# Nanobody variants against a DUF86 domain-containing protein

The starting design is a 125-residue nanobody (VHH) with no reliably predicted position on its target, a DUF86 domain-containing protein from Campylobacterota. All structures and binding effects described here are computed, not measured.

Target sequence: MFKSNRDYKLYIEDIAFECKNIKKFIENITYGEFTENLEKVYAVAKAFENIGEAVKNIPKGLTENYPEIPWSEIAKMRDVLTHHYFGVDDKVLWDTLDEDFDEFEKAVNDMLSKLDNKS

Starting nanobody: EVQLVESGGGLVQPGGSLRLSCAASGFTSSWWYMSWVRQAPGKGLEWVATISGFFGKKYYVDSVKGRFTISRDNAKKSLYLQMNSLRAEDTAVYYCARNNSNNDDPRSGLNAEHRGQGTLVTVSS

Co-folded model of the target and the binder:
Amino acid sequence: MFKSNRDYKLYIEDIAFECKNIKKFIENITYGEFTENLEKVYAVAKAFENIGEAVKNIPKGLTENYPEIPWSEIAKMRDVLTHHYFGVDDKVLWDTLDEDFDEFEKAVNDMLSKLDNKS
Amino acid sequence: EVQLVESGGGLVQPGGSLRLSCAASGFTSSWWYMSWVRQAPGKGLEWVATISGFFGKKYYVDSVKGRFTISRDNAKKSLYLQMNSLRAEDTAVYYCARNNSNNDDPRSGLNAEHRGQGTLVTVSS
């Protein structure tokens, strides 16, 4: 709201960076390999938590331009994880990393491109 | 465009089972909280169940706990409601709903802007 364009742009860049990290973590592996590697499961879950934290810092005026993205659910990922007695649902988490994830990454990159086009 | 299409309703005797399906398209369906709501004849909408997007947390109205199971298959962009031990009071049109953005209450599916056309479940002997 009163933050400079540069301040919240860094949070959007952080989201884009985490999206790239997630893709790297799951590169060339199967679902079975994913579930057998707790390190990767936790890394992906942590990356989503970081995305959720960064989303809290994006002005609503920007996120409202992308109503197909559930920004409020994304922003609450840390709270959801910390309030649950246990285990990430590996199947649900894995299935999230499909074309829906690509649509989210496209929205974030589109948002960044529009900020770069403002002098 | 957002589309939600329910199926699987029908006539069943008390104690029977049905599985409802909802096909979702036109949005990042695996990321949204999704709900089932129902409307019995002559009554208002009642929230039944919700499932979260990322971690699959499930929420139920007390009257269906232990009998109904909400689930999703994000690869198929589908939401399901397995209904067991059906009772006459479960007779209703069941709607699939996408919870609204910026509303964290699992029961907010009652006020969803995006809801399917519904599928009728009749529990009768």

Residues are numbered sequentially along each chain, without an antibody numbering scheme. Every swap is in the nanobody, whose binding loops are CDR1, CDR2 and CDR3.

## The CDR1 and CDR2 loops

Trial 1 makes the CDR1 swap W32R, replacing a tryptophan with no assignable contacts. The change is predicted to be roughly neutral, and the starting design stays. The variant's placement is also uncertain, so the exchange of an aromatic ring for a positive charge cannot be interpreted structurally.

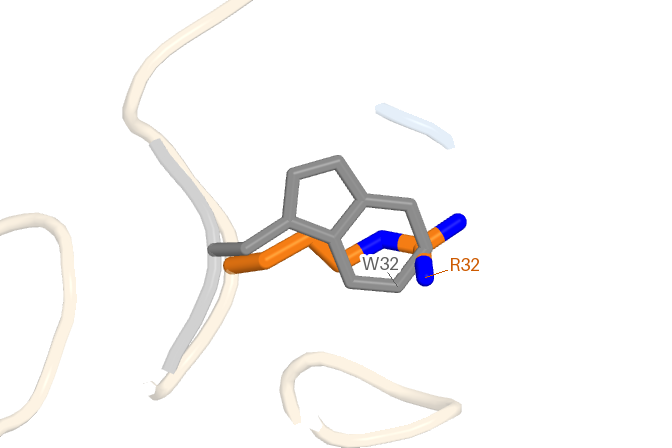
W32R, with the old binder overlaid on the new pose, shows the old side chain in gray and the new in orange, while target residues, blue in other close-ups, are too distant to be drawn. These views use one predicted model apiece and draw its polar contacts as dashes; the text goes by what most predictions agree on, which may be fewer bonds.

Trial 2 combines S29K in CDR1 with F55Y in CDR2, where neither original residue has a defined partner. The variant is a poorer predicted binder and is set aside. It still lacks a dependable pose, leaving the decline unexplained.

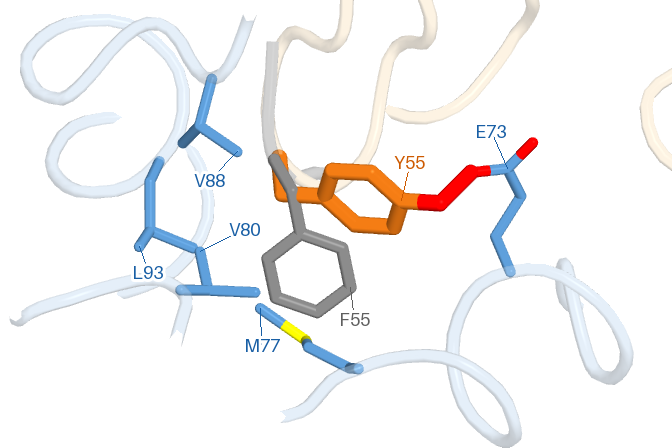
F55Y is shown with target E73, M77, V80, V88 and L93, the old binder overlaid on the new pose.

Trial 3 reverses a CDR2 charge with K57D, at a lysine whose contacts are likewise undefined. The swap is predicted to improve binding, and this variant becomes the best design so far. A pose now emerges, with binder D57 near target E73. Two negative charges should repel, so this contact does not explain the gain.

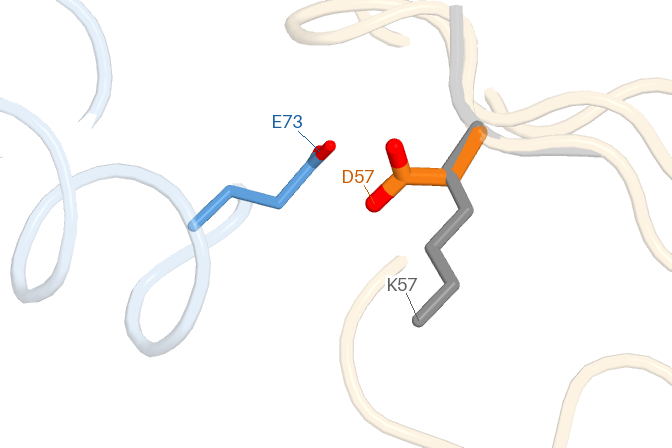
K57D is shown beside target E73, the old binder overlaid on the new pose.

## CDR3 and its neighboring loops

Trial 4 introduces N103S in CDR3. The asparagine hydrogen-bonds to the backbone of target I69 and W71 and rests against the latter residue. The variant is expected to be a much weaker binder and is dropped. It can no longer be placed reliably, perhaps because serine is too short to reach the same backbone groups.

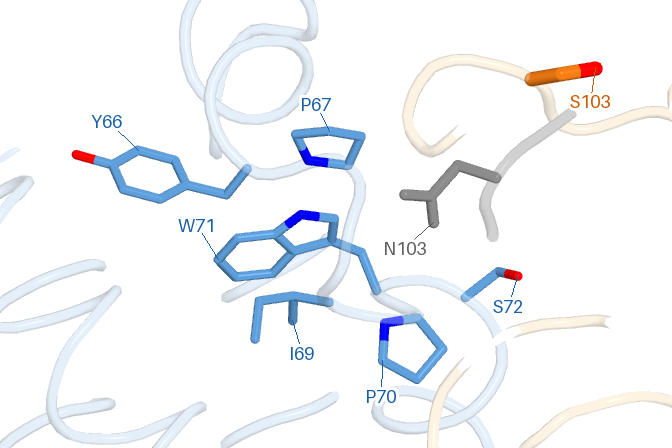
N103S is shown with target Y66, P67 and I69 to S72, the variant overlaid on the earlier pose.

Trial 5 replaces three aromatic residues through W31I, Y33A and F55S. Binder W31 lies against target P70, T96, D100 and F104, and binder Y33 against target E73. Binder F55 contacts target E73, M77 and V80, with a hydrogen bond from its backbone to the glutamate. Together the swaps are predicted to boost binding, and all are carried forward.

The pose shifts: I31 meets target P70 and I74, A33 stays against target E73, and S55 grazes target V80. Binder T28 gains contact with target E99, as does binder W32 with target I69 and P70. Hydrogen bonds from binder S30 to target D100 and from binder S52 to target E73 disappear, but so does the close approach of binder D57 to that glutamate. Smaller side chains may permit a better overall fit, though no single swap can be credited.

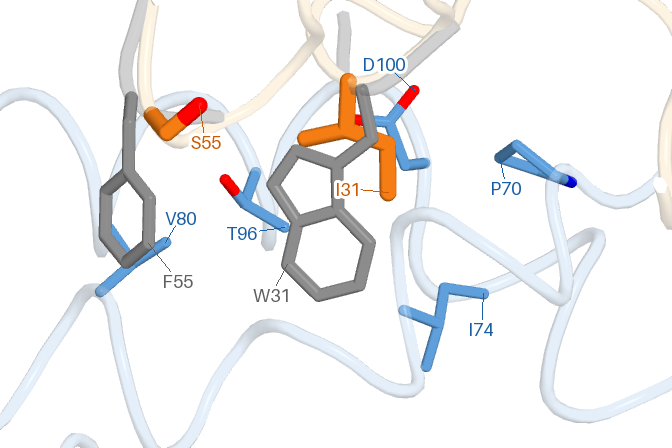
W31I and F55S are shown with target P70, I74, V80, T96 and D100, the old binder overlaid on the new pose.

Trial 6 applies S55H, N102H and D104G. Binder N102 hydrogen-bonds to target T63 and leans on target W71, while S55 only skims target V80 and D104 skims target S72 and K76. The set is predicted to impair binding severely and is not kept. No clear pose remains. Histidine may fit poorly in the asparagine's place, but the other swaps could contribute.

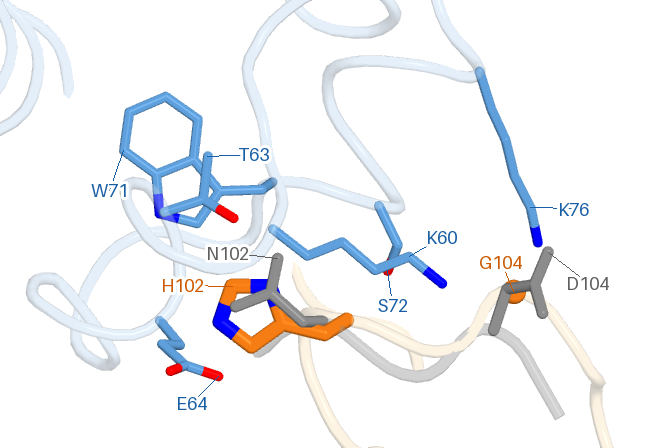
N102H and D104G are shown with target K60, T63, E64, W71, S72 and K76.

Trial 7 combines T28H, R98V and N102S. Binder T28 contacts target E99 and hydrogen-bonds to its backbone, R98 brushes target P67, and N102 engages target T63 and W71. The result is a far poorer predicted binder, so the trial 5 design stands. The variant's placement is unresolved, and disrupted hydrogen bonds at binder positions 28 and 102 are a plausible cause.

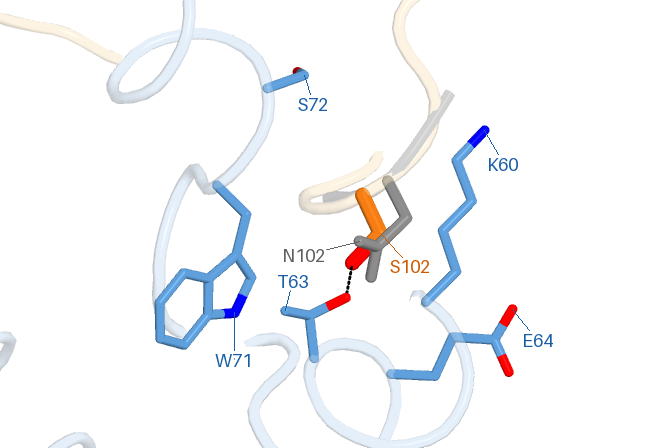
N102S is shown with target K60, T63, E64, W71 and S72.

Trial 8 makes G53Y and S101L. The backbone of binder G53 hydrogen-bonds to target E73. Binder S101 sits against target P67, bonds to the backbone of target I69, and pairs its own backbone with target W71 and S72. These swaps are predicted to be strongly deleterious and are discarded. The variant has no settled pose, possibly because bulky side chains prevent the two backbones from approaching closely.

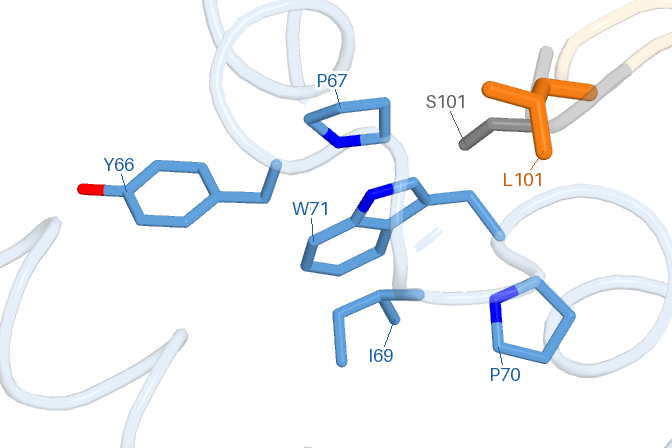
S101L is shown with target Y66, P67, I69, P70 and W71.

## The nonpolar surface facing CDR1 and CDR2

Trial 9 makes I31W alone, at an isoleucine that touches target P70 and I74. The variant is expected to be a stronger binder and becomes the best design so far. Tryptophan keeps those partners and extends to target T96, D100, F101 and F104. It hydrogen-bonds to the backbone of target T96, and its own backbone bonds to target D100. Meanwhile, binder F54 trades target V92 for I74. The large indole ring probably fills the space between target helices better, which suggests that trial 5 gains despite W31I.

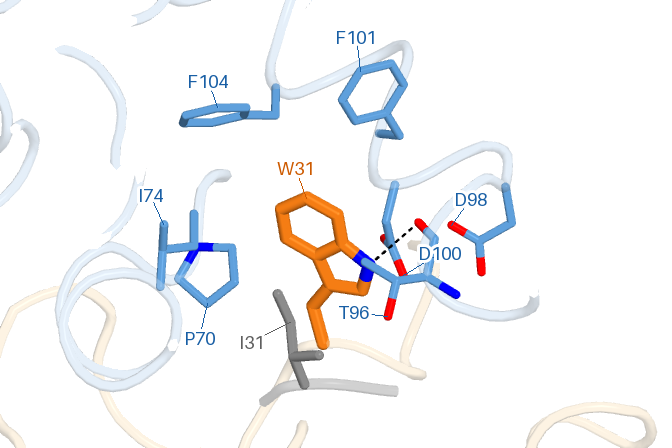
I31W is shown with target P70, I74, T96, D98, D100, F101 and F104.

Trial 10 pairs S29F with F54I. Binder S29 has only a marginal contact with target D100, whereas F54 lies across target E73, I74, M77 and V80. The pair is predicted to be beneficial and is retained. The new F29 merely brushes target E99 and D100, I54 keeps target E73 and M77, and binder W31 now reaches target M77 too. A smaller residue at position 54 may let the tryptophan settle in, although the two swaps are not separated.

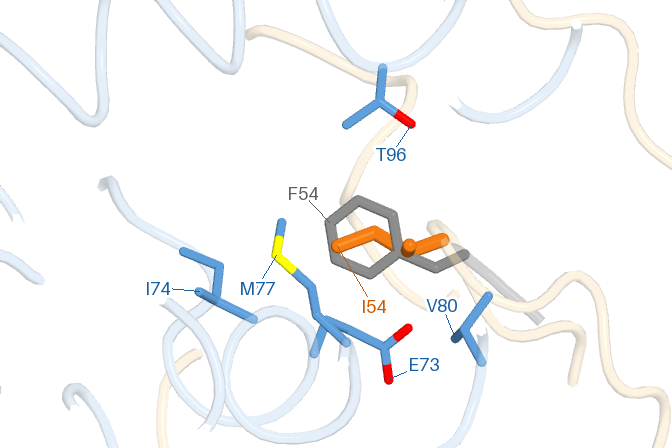
F54I is shown with target E73, I74, M77, V80 and T96.

Trial 11 applies W31I to this design, in which the tryptophan contacts target I74, M77, T96, D100, F101 and F104. The swap is predicted to diminish binding sharply, and tryptophan stays. Isoleucine reaches only target P70 and D100. Binder S52 gains a hydrogen bond to target E73, but binder S30 loses bonds to target D98 and D100, and K77 in the nanobody framework loses its salt bridge to target E99. The indole thus appears to fill its site and also hold nearby polar contacts in register.

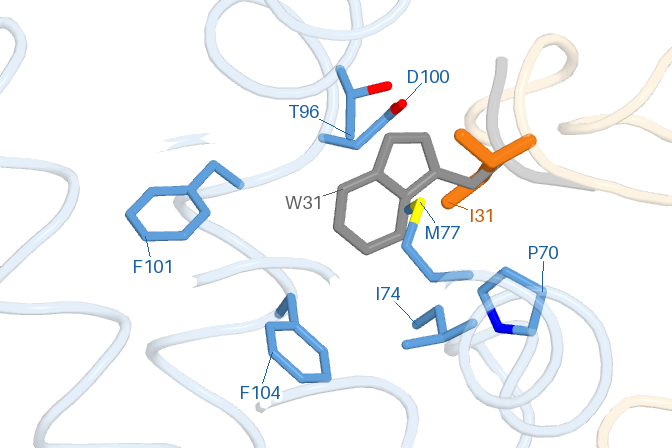
W31I is shown with target P70, I74, M77, T96, D100, F101 and F104.

Trial 12 makes W32Y, where the tryptophan covers target loop residues E68, I69 and P70. This variant is a much poorer predicted binder and is not adopted. Its pose is uncertain, and the smaller ring may cover the loop too sparsely. The neutral result for W32R is compatible with this, since the starting design has no defined interface to lose.

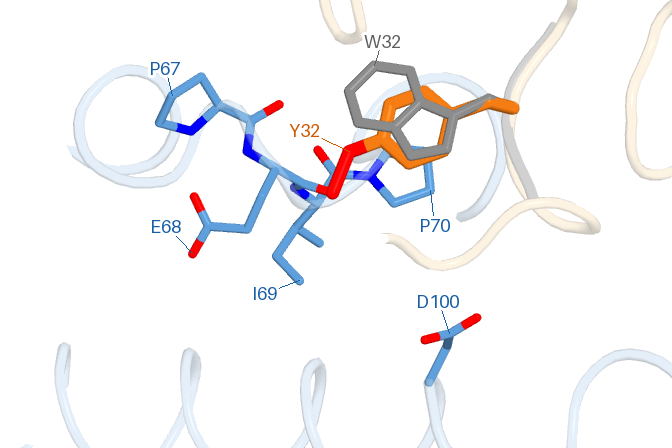
W32Y is shown with target P67 to P70 and D100.

## Polar contacts and adjoining side chains

Trial 13 introduces T28N, A33Y and N102L. Binder T28 lies against target E99 and D100 and hydrogen-bonds to the latter, while A33 touches target E73. Binder N102 engages target T63, W71 and S72. The combination is predicted to impair binding greatly, leaving the trial 10 design in place. New contacts cannot be assigned. Leucine's inability to form side-chain hydrogen bonds may matter, as may crowding by tyrosine in this pose.

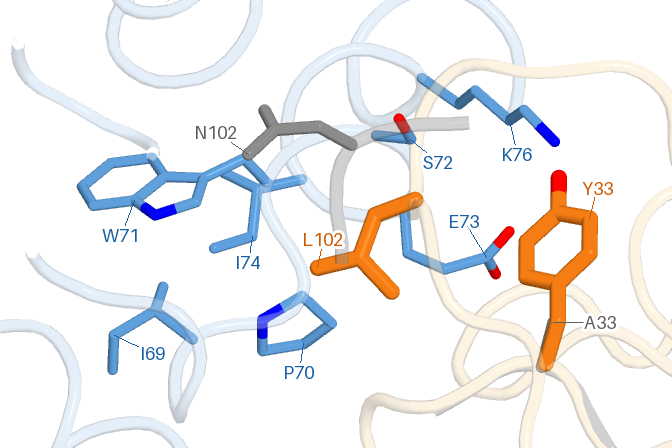
N102L and A33Y are shown with target I69 to I74 and K76, the variant overlaid on the earlier pose.

Trial 14 combines S30R and W31Y. The serine hydrogen-bonds to target D98 and D100, and the tryptophan spans the target helices. The variant is expected to be a far weaker binder and is dropped. R30 forms a salt bridge with target D98 and contacts target D95, bonding to its backbone. Y31 meets target P70, T96, D100 and F101 and bonds to the target backbone, but misses target I74, M77 and F104.

Elsewhere, binder W32 gains target P67, while binder T28 loses its contact with target E99 and its bond to target D100, and the salt bridge from binder K77 breaks. The new polar contacts apparently cannot make up for these losses.

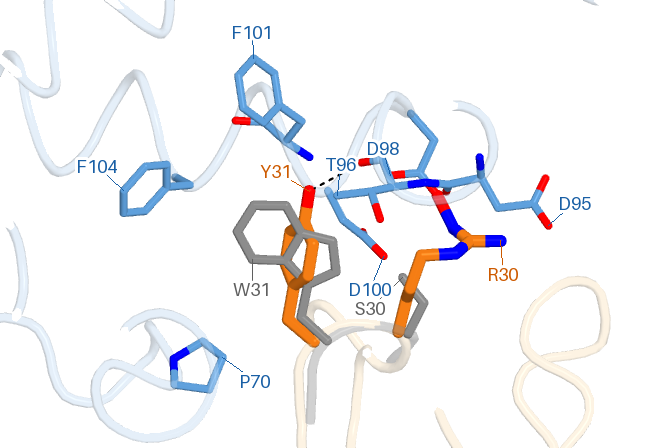
W31Y and S30R are shown with target P70, D95, T96, D98, D100, F101 and F104.

Trial 15 replaces three serines through S30I, S52V and S55K. The first bonds to target D98 and D100, the second grazes target E73, and the third rests on target V80. The swaps are predicted to be highly deleterious, and none is kept. The pose becomes indeterminate. Removing a hydroxyl beside two target aspartates is one likely cost, though it is not tested alone.

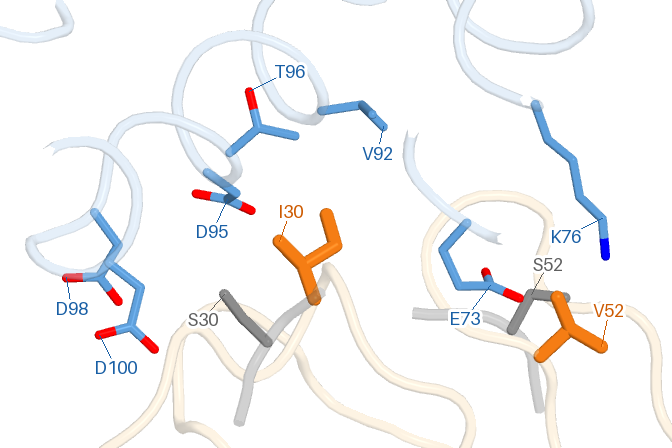
S30I and S52V are shown with target E73, K76, V92, D95, T96, D98 and D100.

Trial 16 joins W31I with S55D, changing the tryptophan between the target helices and the serine on target V80. Predicted binding diminishes steeply, and the best design so far is unchanged. D55 still contacts target V80, but I31 reaches only target P70 and T96. As in trial 11, binder S52 gains a bond to target E73 while S30 loses bonds to target D98 and D100. Binder T28 also leaves target E99. The resemblance suggests that W31I accounts for much of the decline.

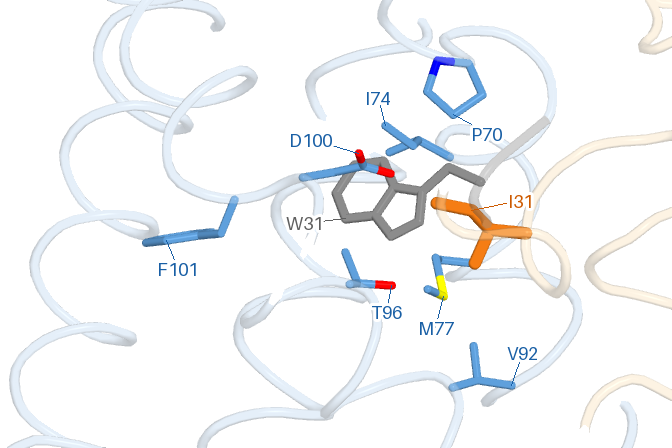
W31I is shown with target P70, I74, M77, V92, T96, D100 and F101.

Trial 17 makes R98L and N102P. The arginine lightly touches target P67, and the asparagine engages target T63, W71 and S72. The variant is a far poorer predicted binder and is set aside. L98 has no persistent target contact, and P102 only skims target S72. Binder S101 also loses its contact with target P67 and its bonds to target I69 and W71. Proline, which restricts the backbone and lacks an amide hydrogen, may distort this stretch of CDR3.

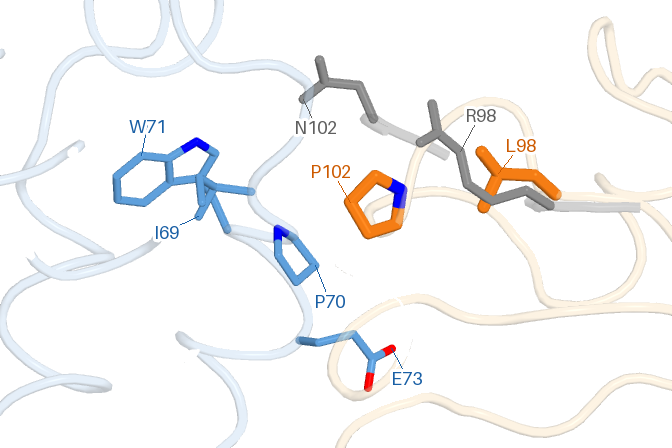
N102P and R98L are shown with target I69, P70, W71 and E73, the old binder overlaid on the new pose.

## The interface as a whole

The best design overall comes from trial 10 and differs from the start by S29F, Y33A, F54I, F55S and K57D. It is a far better predicted binder than the starting design, with a confidently modelled interface.

Final nanobody: EVQLVESGGGLVQPGGSLRLSCAASGFTFSWWAMSWVRQAPGKGLEWVATISGISGDKYYVDSVKGRFTISRDNAKKSLYLQMNSLRAEDTAVYYCARNNSNNDDPRSGLNAEHRGQGTLVTVSS

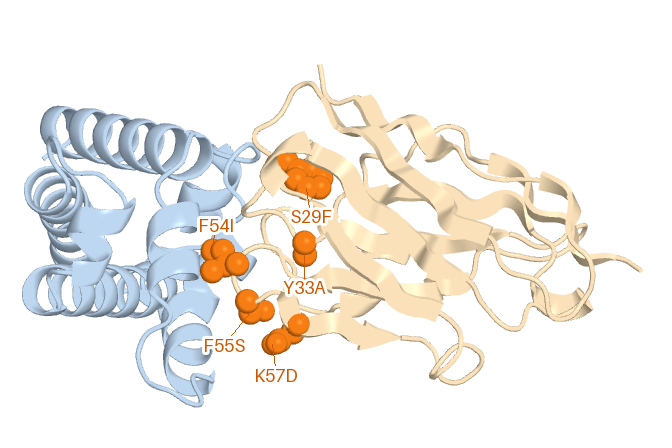
The final complex shows the target in pale blue and the binder in pale orange, with side chains that differ from the start as orange spheres.

The predictions favor a binder with two CDR1 tryptophans, each supported by single swaps. W31 spans target I74, M77, F101 and F104 while bonding to the backbone of target T96, and W32 covers the target loop from E68 to P70. Beside them, the short hydroxyl side chains of binder T28 and S30 and the positive charge of binder K77 suit the target's acidic stretch from D98 to D100.

In CDR3, the predictions favor the compact polar residues S101, N102 and N103, which hydrogen-bond to target T63 and the segment from I69 to S72. Along the target helix bearing E73, M77 and V80, they favor modest side chains, as in binder A33, G53, I54 and S55, although that evidence comes from combined swaps. The changes to avoid are smaller replacements for either tryptophan and, more tentatively, bulky residues at binder positions 30, 53 and 101 or swaps that remove the CDR3 asparagines.